The target is inorganic diphosphatase from the Terrabacteria group.

Target sequence: MKPDLTFFLGQTVRVVVDRPLGSRHPRWPDLVYPVNYGELPGTVGGDGHPIDAYLLGWDRPVREARGVVTAVIVREDDAEDKLVVGRPGAHWTDAEIMKAVSFQEQYFQARAVR

Starting antibody Fv, numbered sequentially along each chain: VH: QVQLQESGPGLVKPSETLSLTCTVSGFSVNGSEWHWVRQAPGKGLEWLGVINYNFGPQYNTPFTSRLTISVDTSKNQFSLKLSSVTAADTAVYYCARDKHNYFSHWGQGTLVTVSS VL: EIVLTQSPDFQSVTPKEKVTITCRASQSVDDALHWYQQKPDQSPKLLIKHASTLLSGIPSRFSGSGSGTDFTLTINSLEAEDAATYYCQQSDVLPITFGQGTKLEIK

A model of the two together, with the target as the first chain:
Amino acid sequence: MKPDLTFFLGQTVRVVVDRPLGSRHPRWPDLVYPVNYGELPGTVGGDGHPIDAYLLGWDRPVREARGVVTAVIVREDDAEDKLVVGRPGAHWTDAEIMKAVSFQEQYFQARAVR
Amino acid sequence: QVQLQESGPGLVKPSETLSLTCTVSGFSVNGSEWHWVRQAPGKGLEWLGVINYNFGPQYNTPFTSRLTISVDTSKNQFSLKLSSVTAADTAVYYCARDKHNYFSHWGQGTLVTVSS
Amino acid sequence: EIVLTQSPDFQSVTPKEKVTITCRASQSVDDALHWYQQKPDQSPKLLIKHASTLLSGIPSRFSGSGSGTDFTLTINSLEAEDAATYYCQQSDVLPITFGQGTKLEIK
Repeated sequence: MKPDLTFFLGQTVRVVVDRPLGSRHPRWPDLVYPVNYGELPGTVGGDGHPIDAYLLGWDRPVREARGVVTAVIVREDDAEDKLVVGRPGAHWTDAEIMKAVSFQEQYFQARAVR
Repeated sequence: QVQLQESGPGLVKPSETLSLTCTVSGFSVNGSEWHWVRQAPGKGLEWLGVINYNFGPQYNTPFTSRLTISVDTSKNQFSLKLSSVTAADTAVYYCARDKHNYFSHWGQGTLVTVSS
Repeated sequence: EIVLTQSPDFQSVTPKEKVTITCRASQSVDDALHWYQQKPDQSPKLLIKHASTLLSGIPSRFSGSGSGTDFTLTINSLEAEDAATYYCQQSDVLPITFGQGTKLEIK
């Protein structure tokens, strides 16, 4: 049973970025990250490793950021749900969230949960 | 609950094709990068190749003519076929899941012996 | 291809001693260097990712350091259960490569 990440909704968290906005995947260069993507240090997600997060609202690459968890990306076909962390003060619809993460989430049965 | 498990014949004759399957539980085979790594008895670890379902396989150079890695999404499995085997291909074969460039999960390994 | 050279190949160690294993890469791999422990008849187990990040559930006596070409795995107070073979692995560039391994035994 994978952990329920909705506990994080509304919390301010720190994300350490390992796929900066605009970067290419090291093995598949056609995969370009349209958002900063990283992990929450010290957490344990559904795969036993730190929980991954998409950063929305940053328009340039960053190495880390603090933001508010605005959604959980629940993958019905995978153990590894993800967080969506937004720039403080910004608002995002479900459609905007899913569009922003679709570059990776299109390969899963995924939905945003608030 | 997350598990990778190798299966396939433990004995293969020289010149034939070694065929193994990794059954993936708890992850979608579509969404990660899946590797095969082997270890000859008493030796170190040797990377064979990787597959991303959406971008295809990449193989270690010595194996490009003999190795096929493929995905079966309906069974949530990925597979290895290594043709024209010799005694040098005797090894424990591991499947592994890639997360952020490290192997987060390994199968238990299966010994394949190439012998007449 | 990036060659990873570990040192030493083998070490016999007294419990409670500090053990240092090095891994040298033939070219920079930044921090894309990971450490695994393998006990006899078992699959490798990830200890440290990205040079220095200790995995959950791994004892704090294990630590990693380094970047670029020179990396170190340290066991600060060796326990009998730490007898195993240790491998470094780079993932910066295909093909993925492993060090030749370092076997630790208890005196």

All structures and binding effects described here are computed, and none has been measured.

What happens with H:Pro57→Phe, in CDR-H2 of the heavy chain?

Result: The mutant is predicted to bind better and becomes the reference, the design that later mutants build on and are compared with. Proline has no stable target contact, and phenylalanine only grazes Trp28 (target residues carry no H: or L: prefix). H:Phe55 gains contact with Asp30, while H:Gln58 loses its hydrogen bond to the Arg27 backbone. These shifts do not clearly explain the gain.

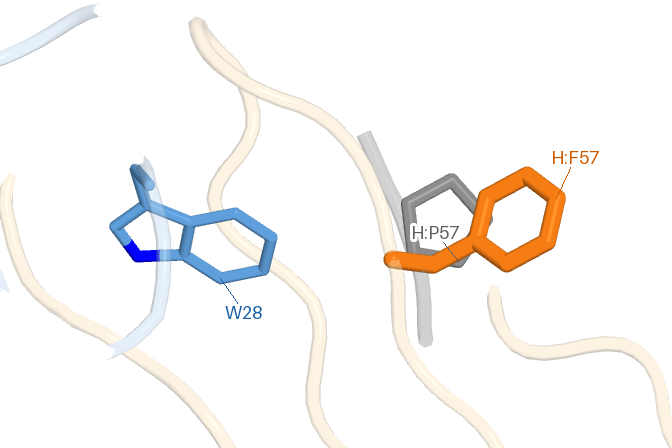
H:Pro57→Phe beside Trp28, with the old side chain in gray, the new one in orange and the target in blue. Only one of the repeated predictions is pictured each time, with dashes for its possible hydrogen bonds; the discussion ignores those that don't recur across predictions.

How does H:Asn54→Gly + H:Ser104→Arg, spanning CDR-H2 and CDR-H3, fare?

Result: This pair is predicted to bind far worse. Glycine gives up most of the contact with Tyr107. Arginine forms a salt bridge with Asp47, but the backbone hydrogen bond to His49 disappears, and H:Lys99 loses its own links to Asp47, His49 and Pro50. Either mutation could be responsible.

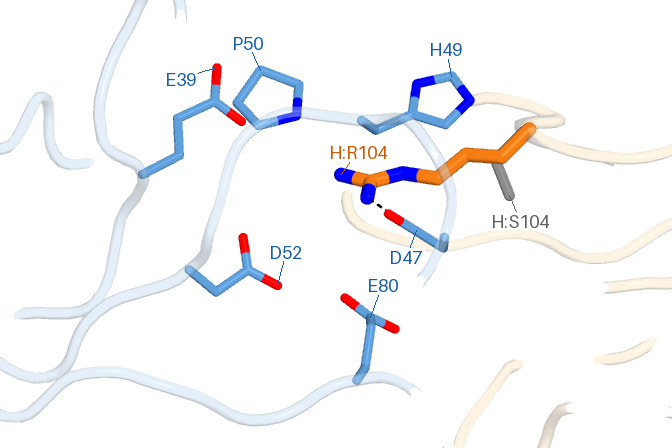
H:Ser104→Arg with Asp47, His49, Pro50 and nearby target residues.

What does H:Asp98→Gly do in CDR-H3?

Result: It is predicted to bind far worse. Aspartate forms a salt bridge with Arg27, which glycine cannot replace. New contacts elsewhere apparently fail to make up for the missing charge pair.

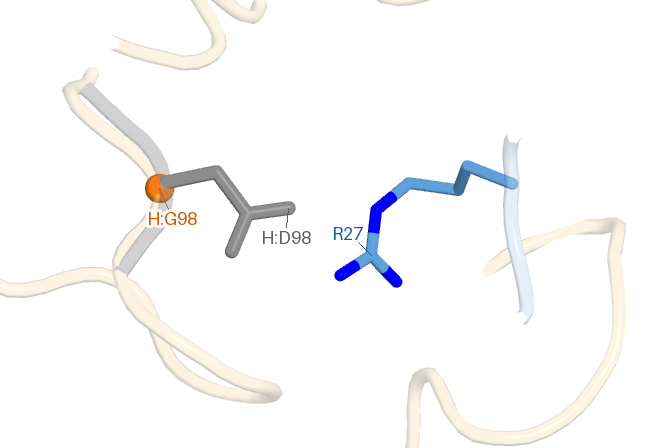
H:Asp98→Gly next to Arg27.

What about H:Glu33→Ile, in CDR-H1?

Result: Predicted binding is about the same, so the reference stands. Isoleucine still rests against Trp28 but loses glutamate's hydrogen bonds to His25 and Trp28 and its salt bridge with Arg27. New hydrogen bonds from H:Phe55, H:Gln58 and L:Ser91 to the same target loop may compensate.

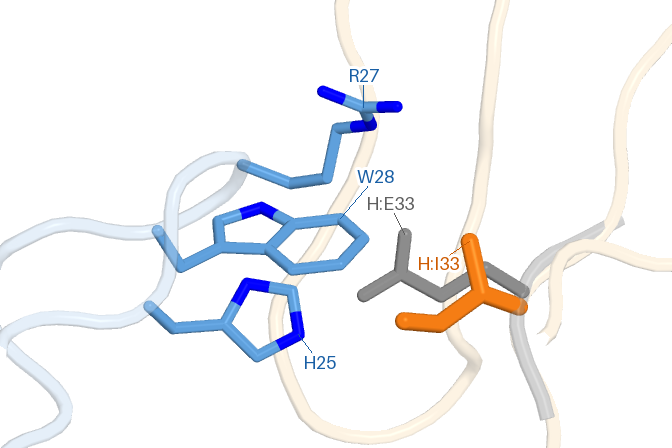
H:Glu33→Ile among His25, Arg27 and Trp28.

What comes of H:Phe27→Tyr + L:Lys49→Tyr, in CDR-H1 and the light-chain framework?

Result: The double mutant is predicted to bind worse. H:Tyr27 hydrogen-bonds to Asp78 and Glu80, but its neighbours lose their backbone pairing with Asp77 and Ala79. L:Tyr49 replaces a salt bridge to Glu39 with a hydrogen bond and packing. Both trades could be costly, and this mutant cannot separate them.

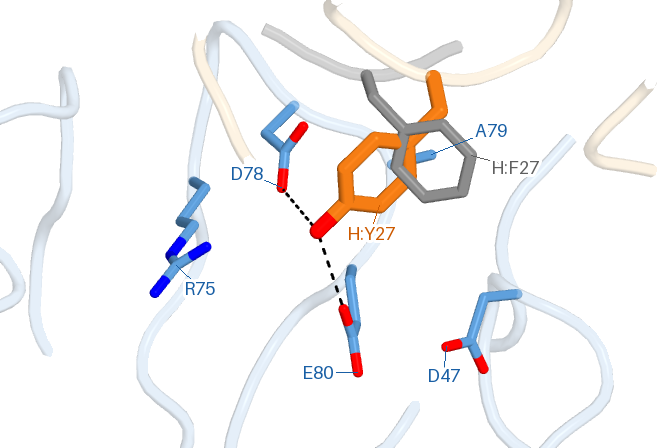
H:Phe27→Tyr near Asp47, Asp78, Ala79 and Glu80.

How does the interface respond to H:Ser104→Asp?

Result: With aspartate here, the antibody is predicted to bind far worse. This position keeps its contacts with His49 but now places a negative charge near Asp47, which probably repels it. H:Lys99 also loses its packing against His49, as does H:His100 against Asp52.

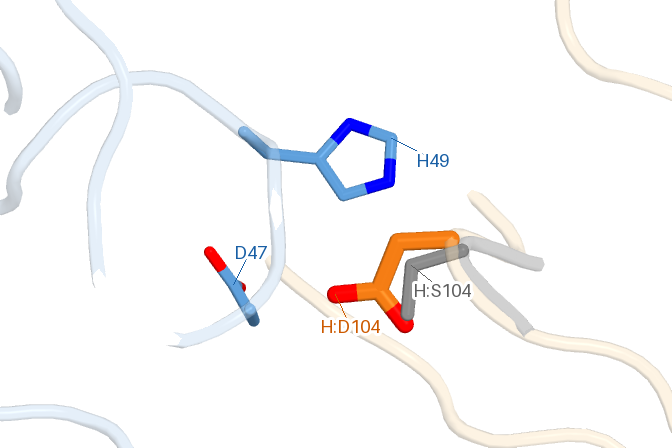
H:Ser104→Asp beside Asp47 and His49.

And H:Asn101→Asp, also in CDR-H3?

Result: This mutant is predicted to bind better and takes over as the reference. Asparagine's hydrogen bonds to Arg19 and Arg27 become salt bridges. Aspartate is nearly the same size, so the likely benefit is a complementary charge added without disturbing the fit.

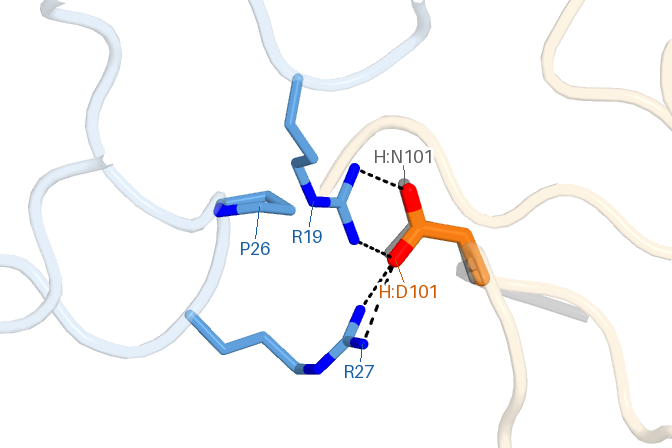
H:Asn101→Asp with Arg19, Pro26 and Arg27.

What follows from H:Lys99→Glu in the same loop?

Result: The charge-reversed mutant is predicted to bind far worse. Lysine forms salt bridges with Asp47, Asp52 and Glu80 and donates a hydrogen bond to the Pro50 backbone. Glutamate loses all of this and brings its own negative charge into the acidic cluster, presumably turning attraction into repulsion.

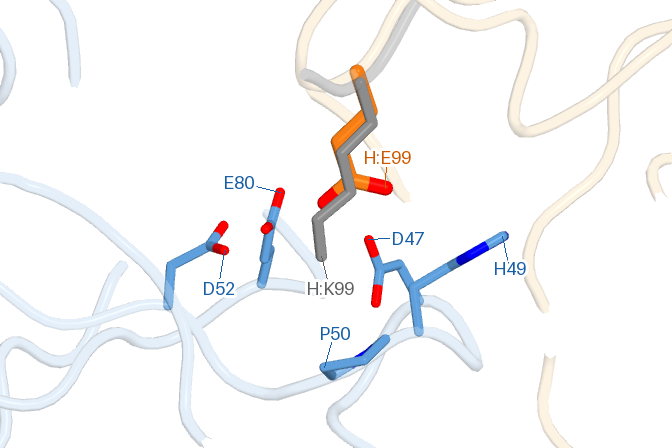
H:Lys99→Glu among Asp47, His49, Pro50, Asp52 and Glu80.

What is the effect of H:Gly31→Leu, in CDR-H1?

Result: The leucine version is predicted to bind worse. Glycine only brushes Phe108, whereas leucine lies against Gln104, Tyr107 and Phe108. The added contact does not explain the decline. The loop may need glycine's backbone freedom, or the accompanying loss of H:His100 packing against Asp52 may matter.

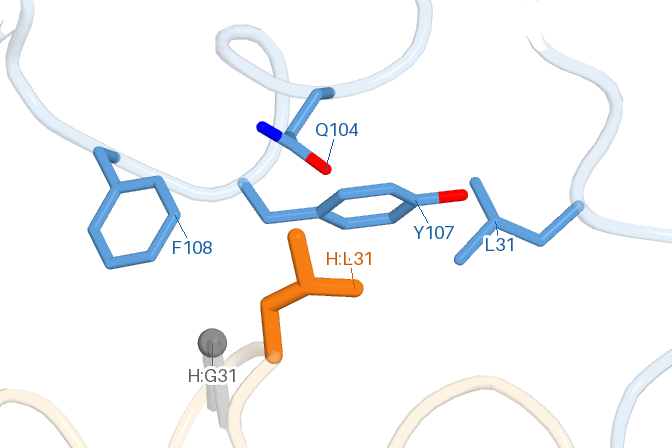
H:Gly31→Leu near the target's Leu31, Gln104, Tyr107 and Phe108.

How does H:Asp98→Gly behave now that the reference carries H:Asp101?

Result: It is again predicted to bind worse, though by a smaller margin. The salt bridge to Arg27 is lost as before. H:Asp101 also pairs with that arginine, which may soften the loss.

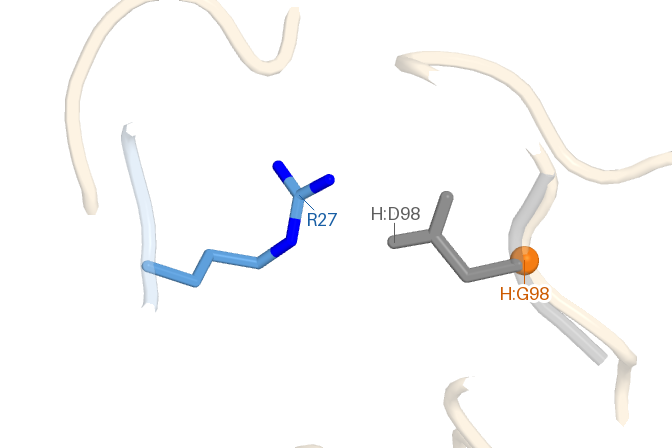
H:Asp98→Gly and the target's Arg27.

Does H:Ser28→Thr, in CDR-H1, shift the prediction?

Result: The mutant is predicted to bind about as well as the reference, and serine stays. Threonine preserves the backbone hydrogen bond to Asp78 and the contact with Phe108. Its extra packing against Asp77 and Asp78 brings no evident benefit.

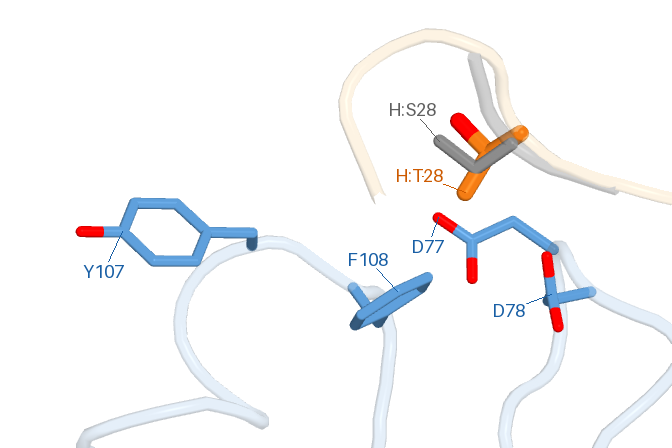
H:Ser28→Thr with Asp77, Asp78, Tyr107 and Phe108.

Where does H:His100→Tyr, in CDR-H3, lead?

Result: With tyrosine, the antibody is predicted to bind worse. Histidine hydrogen-bonds to Asp18 and Asp52 while resting against Tyr37. Tyrosine keeps the packing and reaches Arg19, but drops the bond to Asp18. Histidine's compact ring, with a nitrogen on either side, seems better suited to linking these aspartates.

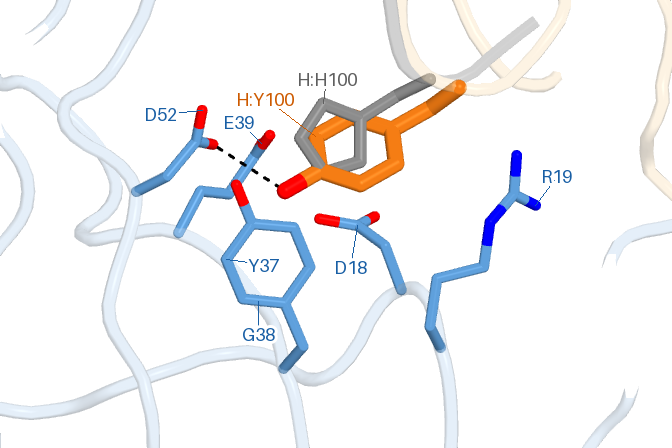
H:His100→Tyr among Asp18, Arg19, Tyr37 and Asp52.

What does H:Ser104→Met change?

Result: This mutant is predicted to bind far worse. Methionine touches Gly48 and His49, but the backbone hydrogen bond to His49 is gone, as is the bond from H:Lys99 to Pro50. Positive, negative and neutral replacements have all disturbed H:Lys99, and all are larger than serine, which suggests that size matters here.

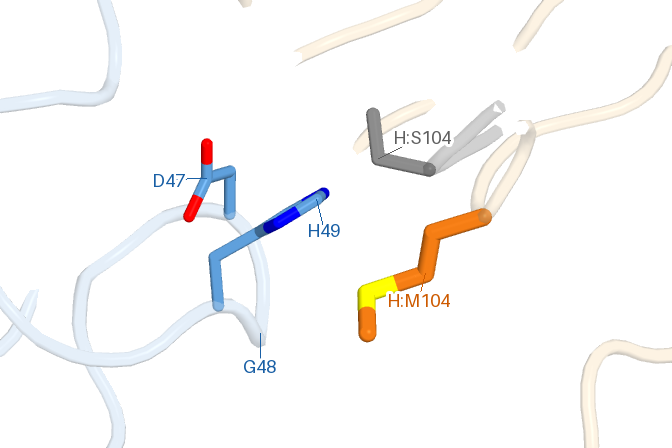
H:Ser104→Met beside Asp47, Gly48 and His49.

How does H:Phe57→Trp compare?

Result: Predicted binding hardly moves, so phenylalanine remains. Either ring only skims Trp28, and the larger one finds nothing more to hold.

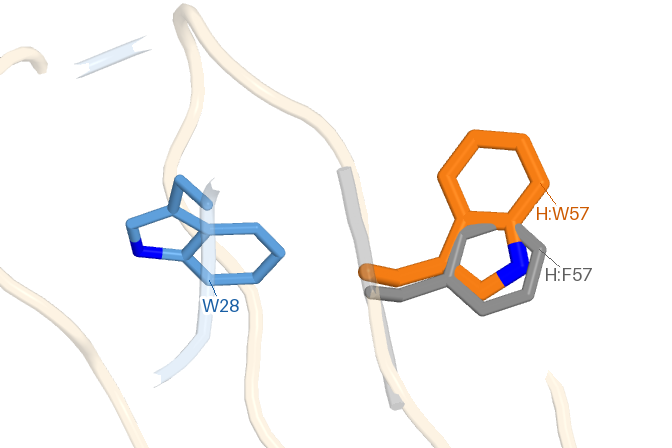
H:Phe57→Trp near Trp28.

What happens with H:Gln58→Lys + L:Ser91→Thr, in CDR-H2 and CDR-L3?

Result: The pair is predicted to bind much like the reference and is not kept. Lysine lies against Trp28 as glutamine does. Threonine makes only glancing contact with Arg27, where serine has no lasting contact.

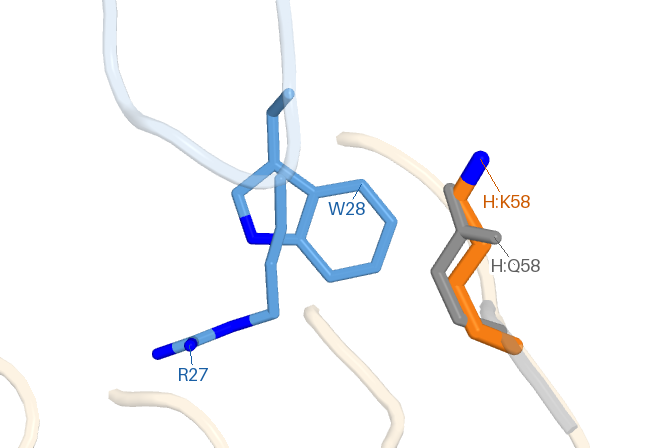
H:Gln58→Lys beside Arg27 and Trp28.

What about H:Phe55→Leu + H:Asp98→Glu, in CDR-H2 and CDR-H3?

Result: This combination is predicted to bind better and becomes the reference. Leucine keeps the contact with Trp28 but lets go of Asp30, Leu31 and Tyr107, while the longer glutamate retains the salt bridge to Arg27. Backbone hydrogen bonds appear from H:His100 to Arg19 and from L:Ser91 to Arg27. Meanwhile, H:Glu33 loses its salt bridge to Arg27, and H:Asp101 its bridge to Arg19. The rearrangement around these arginines may help, but neither mutation can be credited alone.

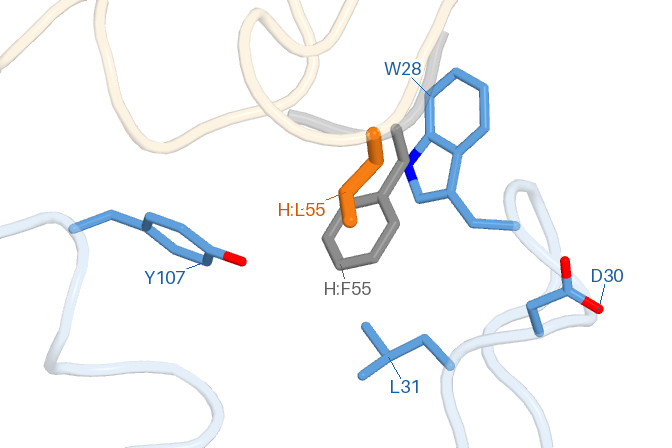
H:Phe55→Leu with Trp28, Asp30, Leu31 and Tyr107.

How does H:Gly26→Ala, in CDR-H1, fare?

Result: Predicted binding is essentially unchanged, and glycine stays. The hydrogen bond to Ala79 runs from backbone to backbone, so alanine can make it too.

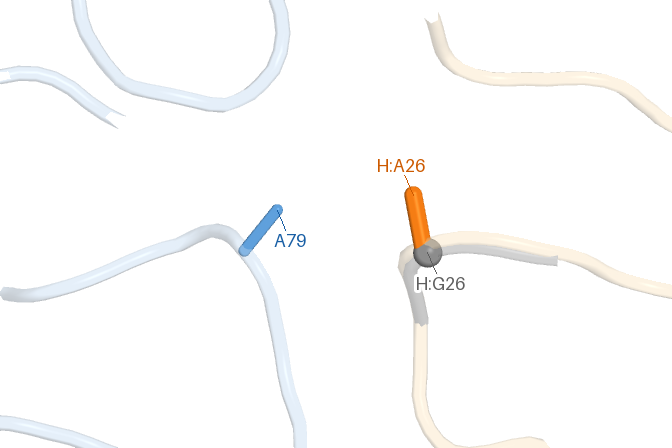
H:Gly26→Ala next to Ala79.

The best design overall carries H:Phe55→Leu + H:Pro57→Phe + H:Asp98→Glu + H:Asn101→Asp. It is predicted to bind far better than the starting antibody, and its interface is modelled with confidence.

Final sequence: VH: QVQLQESGPGLVKPSETLSLTCTVSGFSVNGSEWHWVRQAPGKGLEWLGVINYNLGFQYNTPFTSRLTISVDTSKNQFSLKLSSVTAADTAVYYCAREKHDYFSHWGQGTLVTVSS VL: EIVLTQSPDFQSVTPKEKVTITCRASQSVDDALHWYQQKPDQSPKLLIKHASTLLSGIPSRFSGSGSGTDFTLTINSLEAEDAATYYCQQSDVLPITFGQGTKLEIK

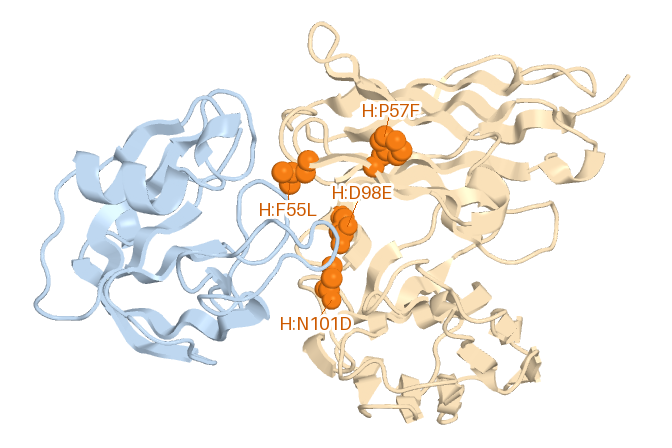
The final complex, with the target in pale blue, the antibody in pale orange and the mutated side chains as orange spheres.

Against this target, the predictions favor a CDR-H3 whose charges match the local surface. H:Lys99, alongside H:Arg97, supplies positive charge to the acidic cluster of Asp47, Asp52 and Glu80. Arg27 calls for an acidic side chain at H:98. Aspartate is also favored over asparagine at H:101, although its salt bridges do not persist in the final model. Histidine suits H:100, between Asp18 and Asp52, and a small serine suits H:104, against His49.

Around that core, the models favor keeping CDR-H1's backbone bonds to Asp77 through Ala79 and CDR-H2's packing around Trp28. An aromatic residue is preferred to proline at H:57, for reasons the contacts leave unclear, while H:26, H:28 and H:33 tolerate the replacements tried. The predictions argue against putting negative charge near Asp47, removing the acid at H:98, or adding bulk at H:31 or H:104, even when the larger side chain touches more of the target.